How does a small protein hold on to a helical surface where oily leucine and phenylalanine side chains lie among acidic and polar ones? Covering the first kind frees them from water, while covering the second takes away partners that must be replaced. A nanobody (VHH) faces this problem on the formate dehydrogenase F4B subunit from Rhodobacterales.

Target: MSLAAQNQEDRLLSLASDLVDRTPEPPSFLGAGIMAAAALDLAHDSRSFARKLEIAHALVLRECVTLAEDLGLIEIDDRQDRSQRLFFRLSDLGRSRVSACVTG

Starting nanobody: EVQLVESGGGLVQPGGSLRLSCAASDYSLLFFEMGWYRQAPGKGREFVAAISYNGKTNYADSVKGRFTISRDNSKNTVYLQMNSLRAEDTAVYYCAARQMSGDEYNYWGQGTQVTVSS

This is the structural model for those sequences.
């Protein structure tokens, strides 16, 4: 892992930690990691996130669905049936939660 | 899909020490809360220790002050340092992983035997 990739991982983990610690009804740490990746422009789909962080893609998919459908923290823009790849972005609520961590 | 493998068990005298390890080879444990459970013959599986993503730890009362859970993300490994071992610590020790506090542990290792006997 390069120094640049490690610095990006550290930024992601710091934001993910803040999201879990400061959010009512918080996401899982994996869910917060997905949100942080979107916020930091590090990944915009489930397979890219899974590859970069070495997480099983099936776990990332389940977490994306939870974030979107149960928590309303991301929106799923597209789903490729063959690859089962989900493209995601922060919802308005998700952006608000990230903003609160950065400013507060 | 996450496969956990424990190691470090064995036979030790009362008052002795052992260090257990739990590693995953296929996938990162980075986003998991990790725990140790144990099961003595004829008894249910009982909680021993847990460590969250941010390093916060929690221990069963019976092991506080004697056992220490830690994690090394660079080695994708979680440890249980067991000091001042007693006969009642004899059990199979299991490593477990979950995504959130309050969730059931979804991934379990096969266990490692710890025997404390004079």
């Amino acid at each position: 892992m390069s120094l640049a990739a490690q610095n990006q991982e550290d930024r992601l983990l710091s934001l993910a930690s803040d999201l879990v610690d400061r959010t009512p009804e918080p996401p899982s740490f994996l869910g917060a990691g997905i949100m942080a990746a979107a916020a930091l422009d590090l990944a915009h789909d489930s397979r890219s996130f899974a590859r970069k962080l070495e997480i099983a893609h099936a776990l990332v998919l389940r977490e994306c669905v939870t974030l979107a459908e149960d928590l309303g923290l991301i929106e799923i823009d597209d789903r490729q049936d063959r690859s089962q790849r989900l493209f995601f972005r922060l919802s308005d609520l998700g952006r608000s939660r990230v903003s609160a961590c950065v400013t507060g | 899909e996450v496969q956990l493998v424990e190691s470090g068990g064995g036979l030790v005298q009362p008052g002795g020490s052992l260090r257990l390890s739990c590693a995953a080879s296929d996938y990162s444990l980075l986003f998991f809360e990790m725990g140790w459970y144990r099961q003595a013959p004829g008894k249910g599986r009982e909680f021993v220790a847990a460590i969250s993503y941010n390093g916060k730890t929690n221990y069963a009362d019976s092991v506080k002050g004697r056992f220490t859970i830690s994690r090394d993300n660079s080695k994708n490994t979680v440890y249980l340092q067991m000091n001042s071992l007693r006969a009642e610590d004899t059990a199979v020790y299991y490593c477990a992983a979950r995504q959130m506090s309050g969730d059931e542990y979804n991934y379990w290792g096969q266990g490692t035997q710890v025997t404390v006997s004079s």

All structures and outcomes here are computed rather than measured, so real binding may differ. Residues are numbered sequentially along each chain, not by an antibody scheme. Each candidate is compared with the reference, the best design so far. At first this is the starting nanobody, which has no reliably modelled position on the target.

## Candidate 1

Q: Binder Asn54, in the CDR2 loop, has no established contacts. What does Asn54Ser do?

A: Predicted binding is weaker, and the change is dropped. Neither design docks convincingly, so contacts cannot explain the difference.

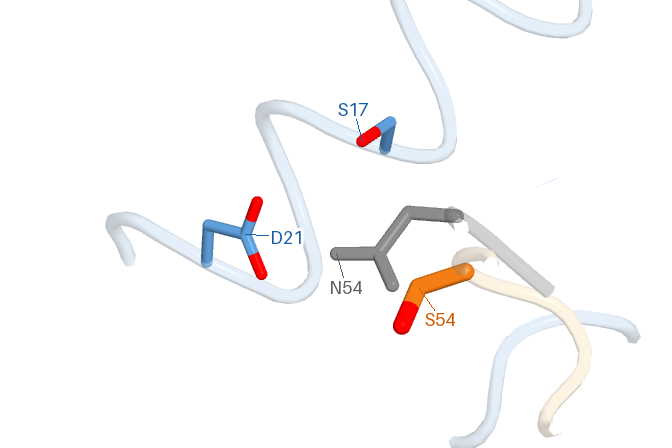
Asn54Ser near target Ser17 and Asp21, with the old side chain gray, the new one orange and target residues blue. Dashes in these pictures mark polar contacts in a single prediction; the text counts only contacts that most of the models share.

## Candidate 2

Q: Binder Phe31, in CDR1, also has no assigned partners. How does Phe31Trp fare?

A: Predicted affinity falls, so phenylalanine stays. With the larger ring the nanobody's placement is still uncertain, leaving the cause unknown.

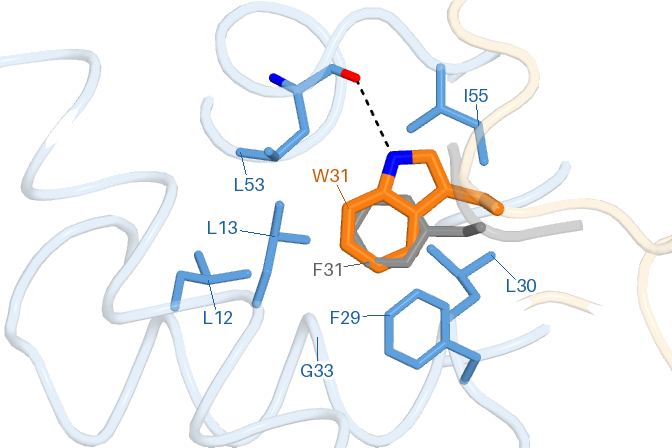
Phe31Trp among target Leu13, Phe29, Leu30, Leu53 and Ile55.

## Candidate 3

Q: Gln99Val replaces a polar CDR3 residue of the binder, again without known contacts. What follows?

A: Predicted binding is much stronger, and this becomes the reference. The nanobody now takes a defined position, with Val99 against target Leu30 and Leu59. A compact, branched hydrocarbon probably suits these leucines better than glutamine's water-loving amide.

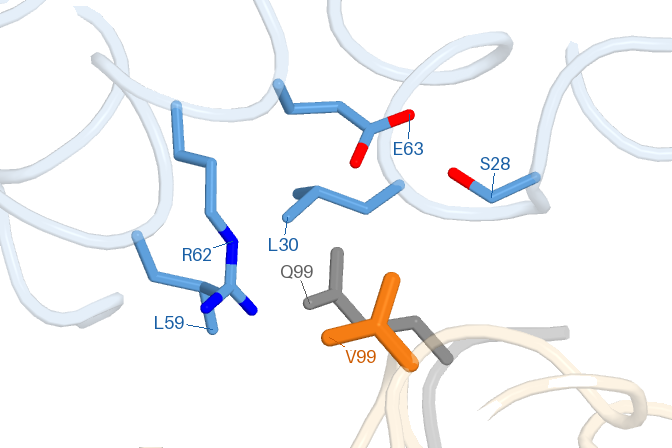
Gln99Val with target Ser28, Leu30, Leu59, Arg62 and Glu63.

## Candidate 4

Q: Binder Leu30, in CDR1, touches target Leu13, while Val99 meets target Leu30 and Leu59. What comes of Leu30Arg/Val99Glu?

A: Predicted affinity falls sharply, and the pair is discarded. No dependable complex emerges. Burying a carboxylate against two leucines is a plausible cost, but this candidate cannot separate the two changes.

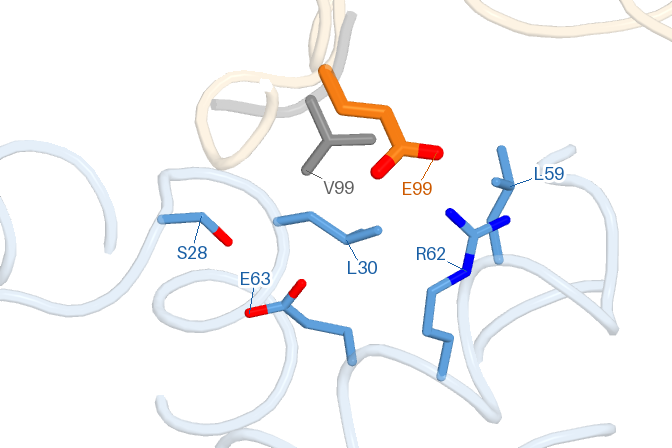
Val99Glu with target Leu30, Leu59, Arg62 and Glu63.

## Candidate 5

Q: Binder Tyr27 (CDR1) rests on target Ile55 and Ala56, and binder Tyr53 (CDR2) on target Val20 and Phe29. How does Tyr27Pro/Tyr53Phe compare?

A: Its predicted binding is far weaker, so both tyrosines stay. The docking becomes uncertain. One change removes an aromatic ring and restricts the backbone, the other removes a hydroxyl, and either could be responsible.

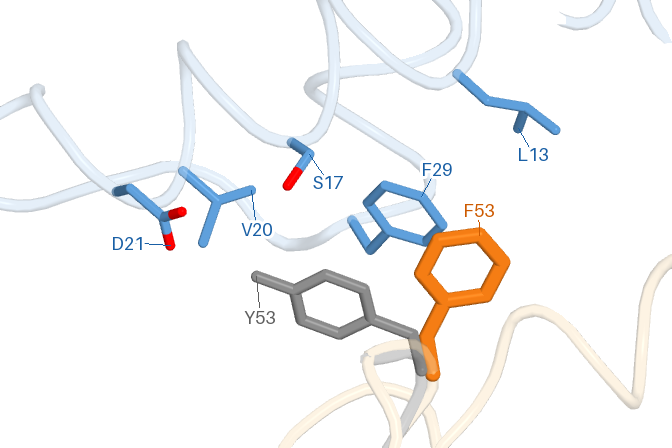
Tyr53Phe, overlaid on the reference pose, near target Ser17, Val20, Asp21 and Phe29.

## Candidate 6

Q: Binder Phe31 now sits among target Leu13, Phe29, Leu30, Leu53 and Ile55. What happens with Phe31Gln?

A: There is a large fall in predicted affinity, and the reference stands. The model cannot place this variant with confidence. An amide probably fills this hydrophobic pocket poorly and finds little there to replace its hydrogen bonds to water.

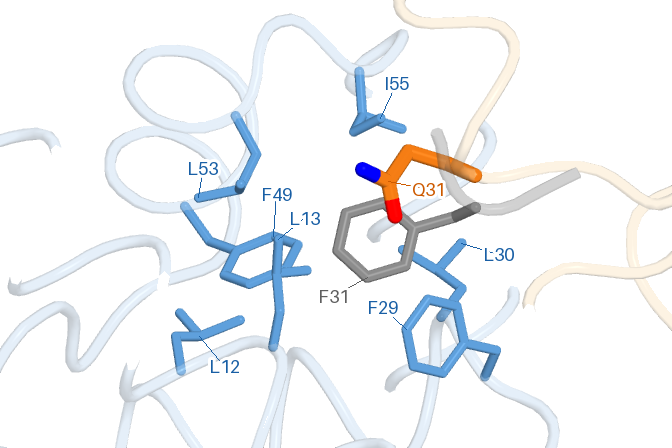
Phe31Gln, overlaid on the reference pose, among target Leu13, Phe29, Leu30, Leu53 and Ile55.

## Candidate 7

Q: The ring of binder Tyr53 lies against target Val20 and Phe29. What is the effect of Tyr53Leu?

A: Predicted binding is much weaker, and tyrosine is retained. No clear binding arrangement remains. Hydrophobicity alone seems insufficient here, since leucine offers that but lacks tyrosine's reach, flat face and hydroxyl.

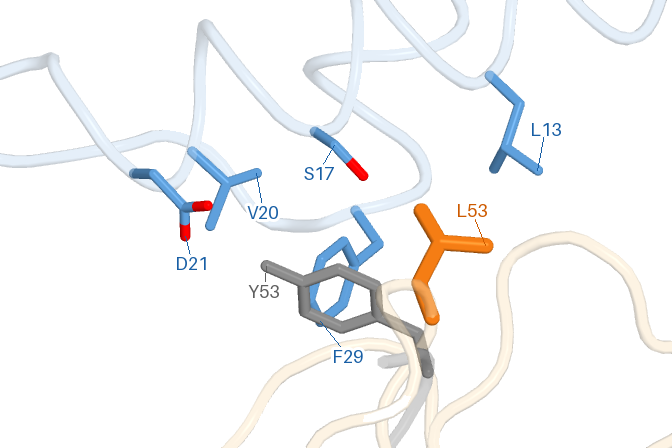
Tyr53Leu with target Ser17, Val20, Asp21 and Phe29.

## Candidate 8

Q: Binder Lys56 (CDR2) makes no consistent target contact, and binder Met100 (CDR3) leans on target Ser28. What does Lys56Ser/Met100Ser bring?

A: Predicted affinity rises, and both changes enter the reference. Ser56 still has no regular partner, Ser100 only grazes target Ser28, and binder Tyr53 gains contact with target Ser17. Trimming two long, flexible side chains may let the loops settle better, though neither change can be credited alone.

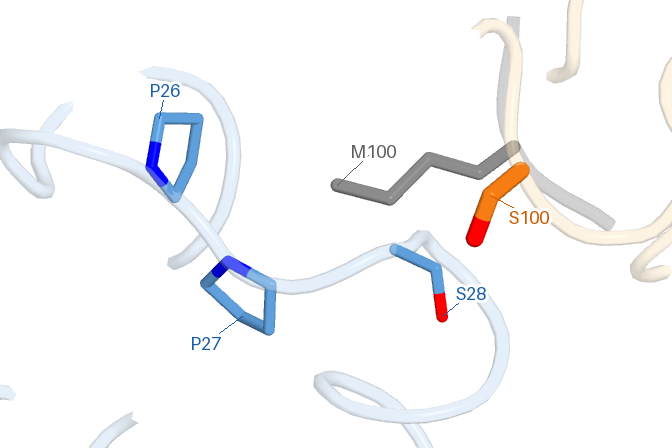
Met100Ser beside target Pro26, Pro27 and Ser28.

## Candidate 9

Q: Binder Phe31 occupies its hydrophobic pocket, now also touching target Gly33, and Val99 contacts target Leu30 and Leu59. How does Phe31Tyr/Val99Ala perform?

A: Far weaker predicted binding rules out the pair. The variant has no trustworthy placement. A hydroxyl may be unwelcome in the pocket, or alanine may be too short to cover the leucines; the two effects are not separated.

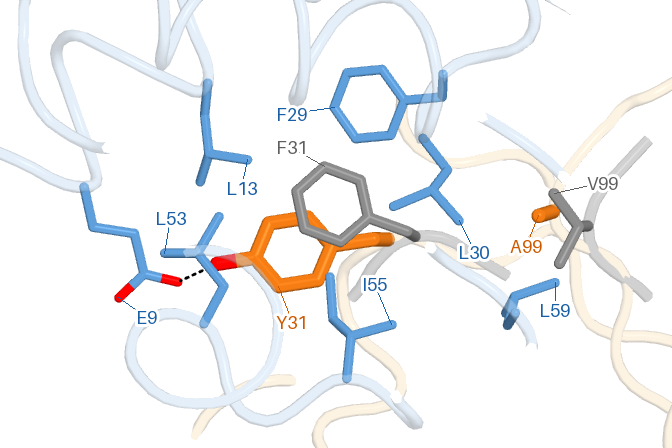
Phe31Tyr/Val99Ala with target Leu13, Phe29, Leu30, Leu53, Ile55 and Leu59.

## Candidate 10

Q: Binder Phe32, in CDR1, presses against target Leu59. What results from Phe32Ile?

A: Predicted affinity falls steeply, so Phe32 remains. The complex is no longer well defined. Isoleucine is also oily, but it is shorter and branches near the backbone, so it may miss Leu59 or disturb the loop.

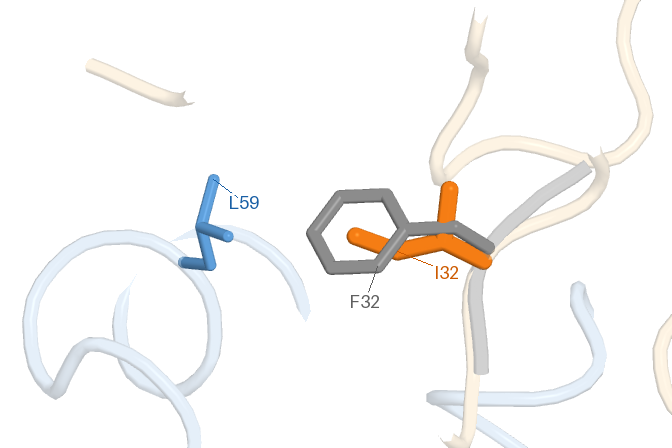
Phe32Ile beside target Leu59.

## Candidate 11

Q: Binder Tyr27 covers target Ile55 and Ala56. Its CDR1 neighbour Ser28 touches target Glu54, and their backbones share a hydrogen bond. What does Tyr27Asp/Ser28Ala do?

A: It makes predicted binding much weaker and is set aside. The nanobody loses its defined position. Putting a charge where a ring covered nonpolar residues could be costly, as could losing the serine hydroxyl.

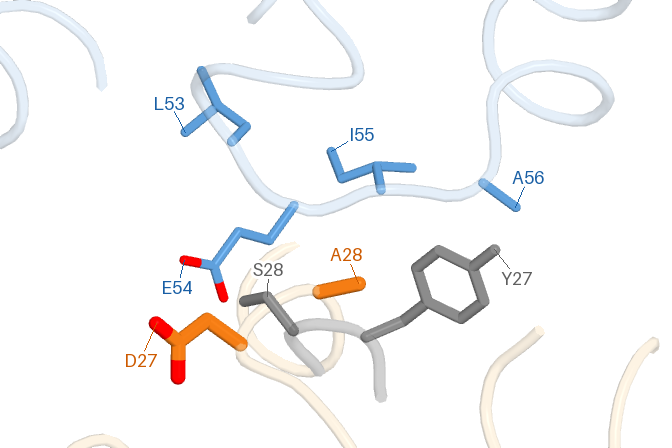
Tyr27Asp/Ser28Ala with target Leu53, Glu54, Ile55 and Ala56.

## Candidate 12

Q: What happens when Tyr27Pro alone replaces the binder ring lying on target Ile55 and Ala56?

A: Predicted affinity falls a long way, and the reference is unchanged. No reliable docking is found. Proline probably gives up the ring's packing and may also bend CDR1. This could account for candidate 5, leaving the effect of Tyr53Phe unknown.

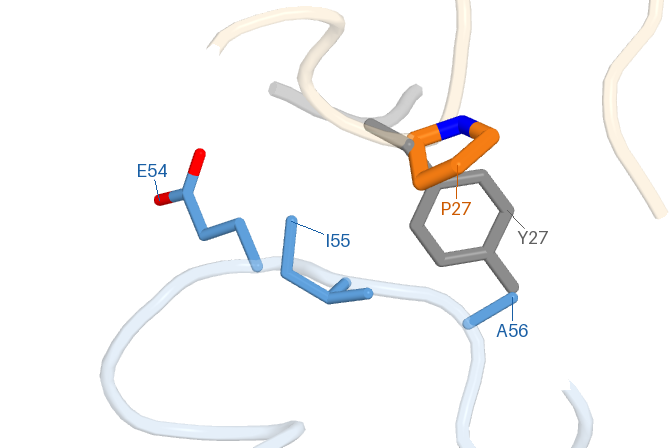
Tyr27Pro near target Glu54, Ile55 and Ala56.

## Candidate 13

Q: Binder Ser28 contacts target Glu54 and hydrogen-bonds to it backbone to backbone. How does Ser28Ala fare by itself?

A: Predicted binding is far weaker, so serine stays. The variant cannot be placed with confidence. Alanine could make the same backbone bond, so that contact does not explain the result. Perhaps the serine hydroxyl helps hold the loop in shape.

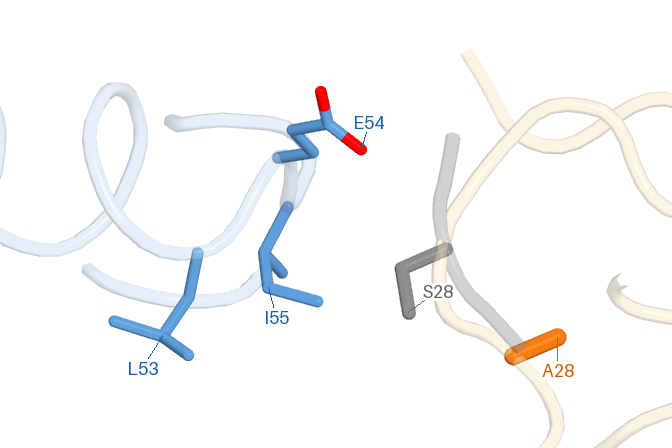
Ser28Ala, overlaid on the reference pose, with target Leu53, Glu54 and Ile55.

## Candidate 14

Q: Binder Leu30 lies against target Leu13. What is the effect of Leu30Arg on its own?

A: Predicted affinity rises, making this the reference. Arg30 keeps the Leu13 contact and adds a salt bridge to target Glu9. Its hydrocarbon stem apparently stands in for leucine while its charged tip reaches the acid. This points to Val99Glu as the likely problem in candidate 4, although the reference then was different.

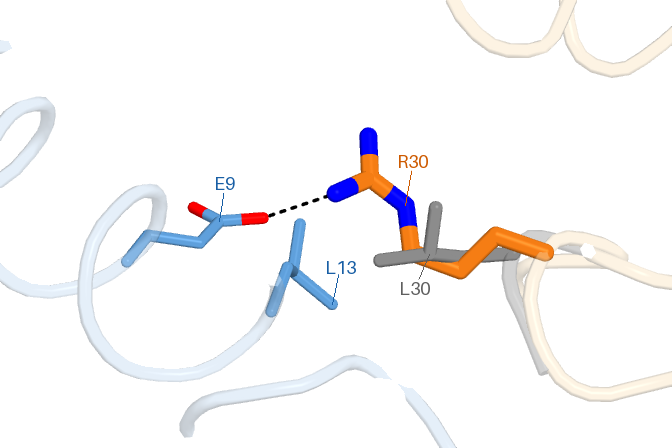
Leu30Arg with target Glu9 and Leu13.

## Candidate 15

Q: Binder Phe31 nestles among target Leu13, Phe29, Leu30, Leu53 and Ile55. What follows from Phe31Gly?

A: Predicted binding is much weaker, and the change is rejected. No convincing complex forms in the model. Glycine presumably leaves the pocket empty and loosens the loop.

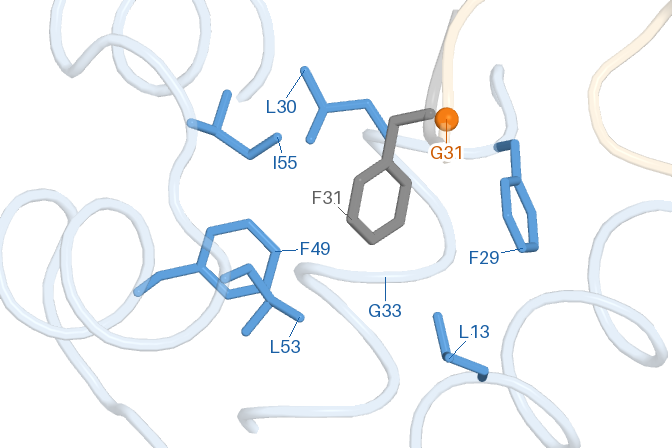
Phe31Gly among target Leu13, Phe29, Leu30, Leu53 and Ile55.

## Candidate 16

Q: Binder Leu29, in CDR1, has no persistent contact with the target. How does Leu29Phe compare?

A: Predicted affinity falls sharply, and leucine is kept. The new ring has no regular target partner either, so contacts offer no explanation. Leu29 may support CDR1 from within, where extra bulk could displace its neighbours.

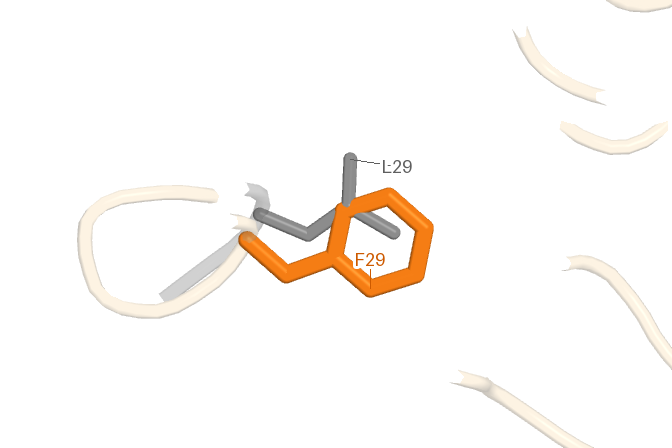
Leu29Phe, with no target residue close enough to draw.

## Candidate 17

Q: Binder Tyr53 now touches target Ser17, Val20 and Phe29 and hydrogen-bonds to target Asp21. What does Tyr53Leu do in this setting?

A: Predicted binding is again far weaker, and the reference holds. Leucine reaches only target Phe29, and the nanobody shifts. Binder Tyr27 trades target Ile55 for Leu59, and binder Ser28 loses its backbone bond to target Glu54. Binder Arg30 leaves target Leu13, settles against Glu9 and forms a salt bridge with Glu54. Tyrosine's ring and hydroxyl thus seem to help position the whole interface.

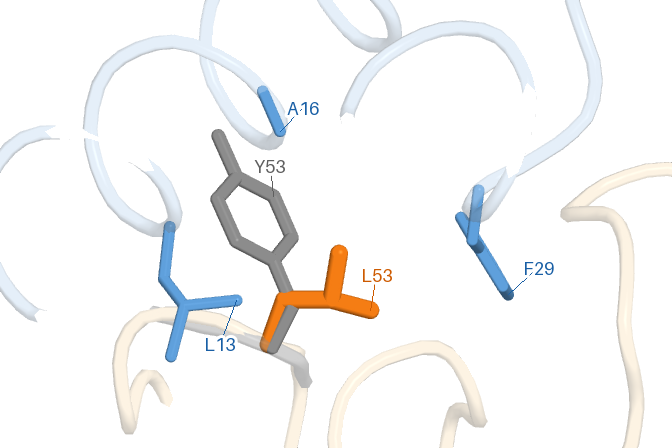
Tyr53Leu, with the reference overlaid on the new pose, near target Leu13, Ala16 and Phe29.

## The final design

The best design is candidate 14, which carries Leu30Arg/Lys56Ser/Gln99Val/Met100Ser. Its predicted binding is much stronger than that of the starting nanobody, though confidence in the modelled interface is only moderate.

Final nanobody: EVQLVESGGGLVQPGGSLRLSCAASDYSLRFFEMGWYRQAPGKGREFVAAISYNGSTNYADSVKGRFTISRDNSKNTVYLQMNSLRAEDTAVYYCAARVSSGDEYNYWGQGTQVTVSS

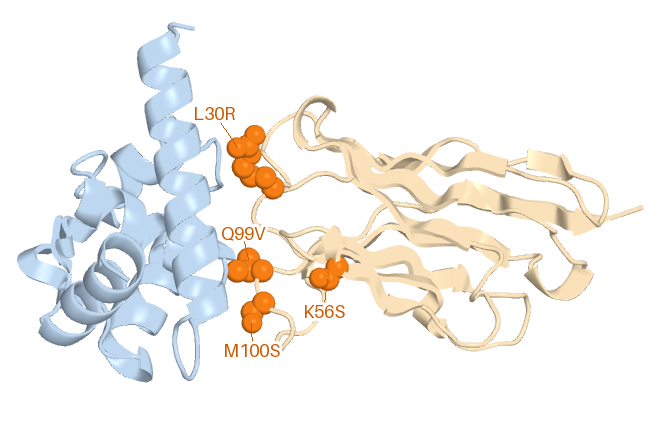
The final complex, with the target pale blue, the binder pale orange and side chains that differ from the start as orange spheres.

## What this target wants

The predictions favor a closely fitted hydrophobic centre. Binder Phe31 fills the pocket formed by target Leu13, Phe29, Leu30, Leu53 and Ile55. A compact nonpolar valine at binder position 99 covers target Leu30 and Leu59, and binder Phe32 and Tyr107 also meet that Leu59.

Around this centre, they favor tyrosine at binder position 27, over target Ile55 and Ala56, and serine at 28, beside target Glu54. Two other binder residues combine packing with a polar bond: Tyr53 reaches target Asp21, and Arg30 pairs with target Glu9. Serines at binder positions 56 and 100 are favored as a pair.

The predictions argue against replacing the binder's aromatic rings at 27, 31, 32 or 53 with nonaromatic side chains, and against glutamine or, probably, an acid at 99. They also disfavor removing the hydroxyl of binder Ser28 or enlarging binder Leu29, where the shape of the loop may matter as much as direct contact.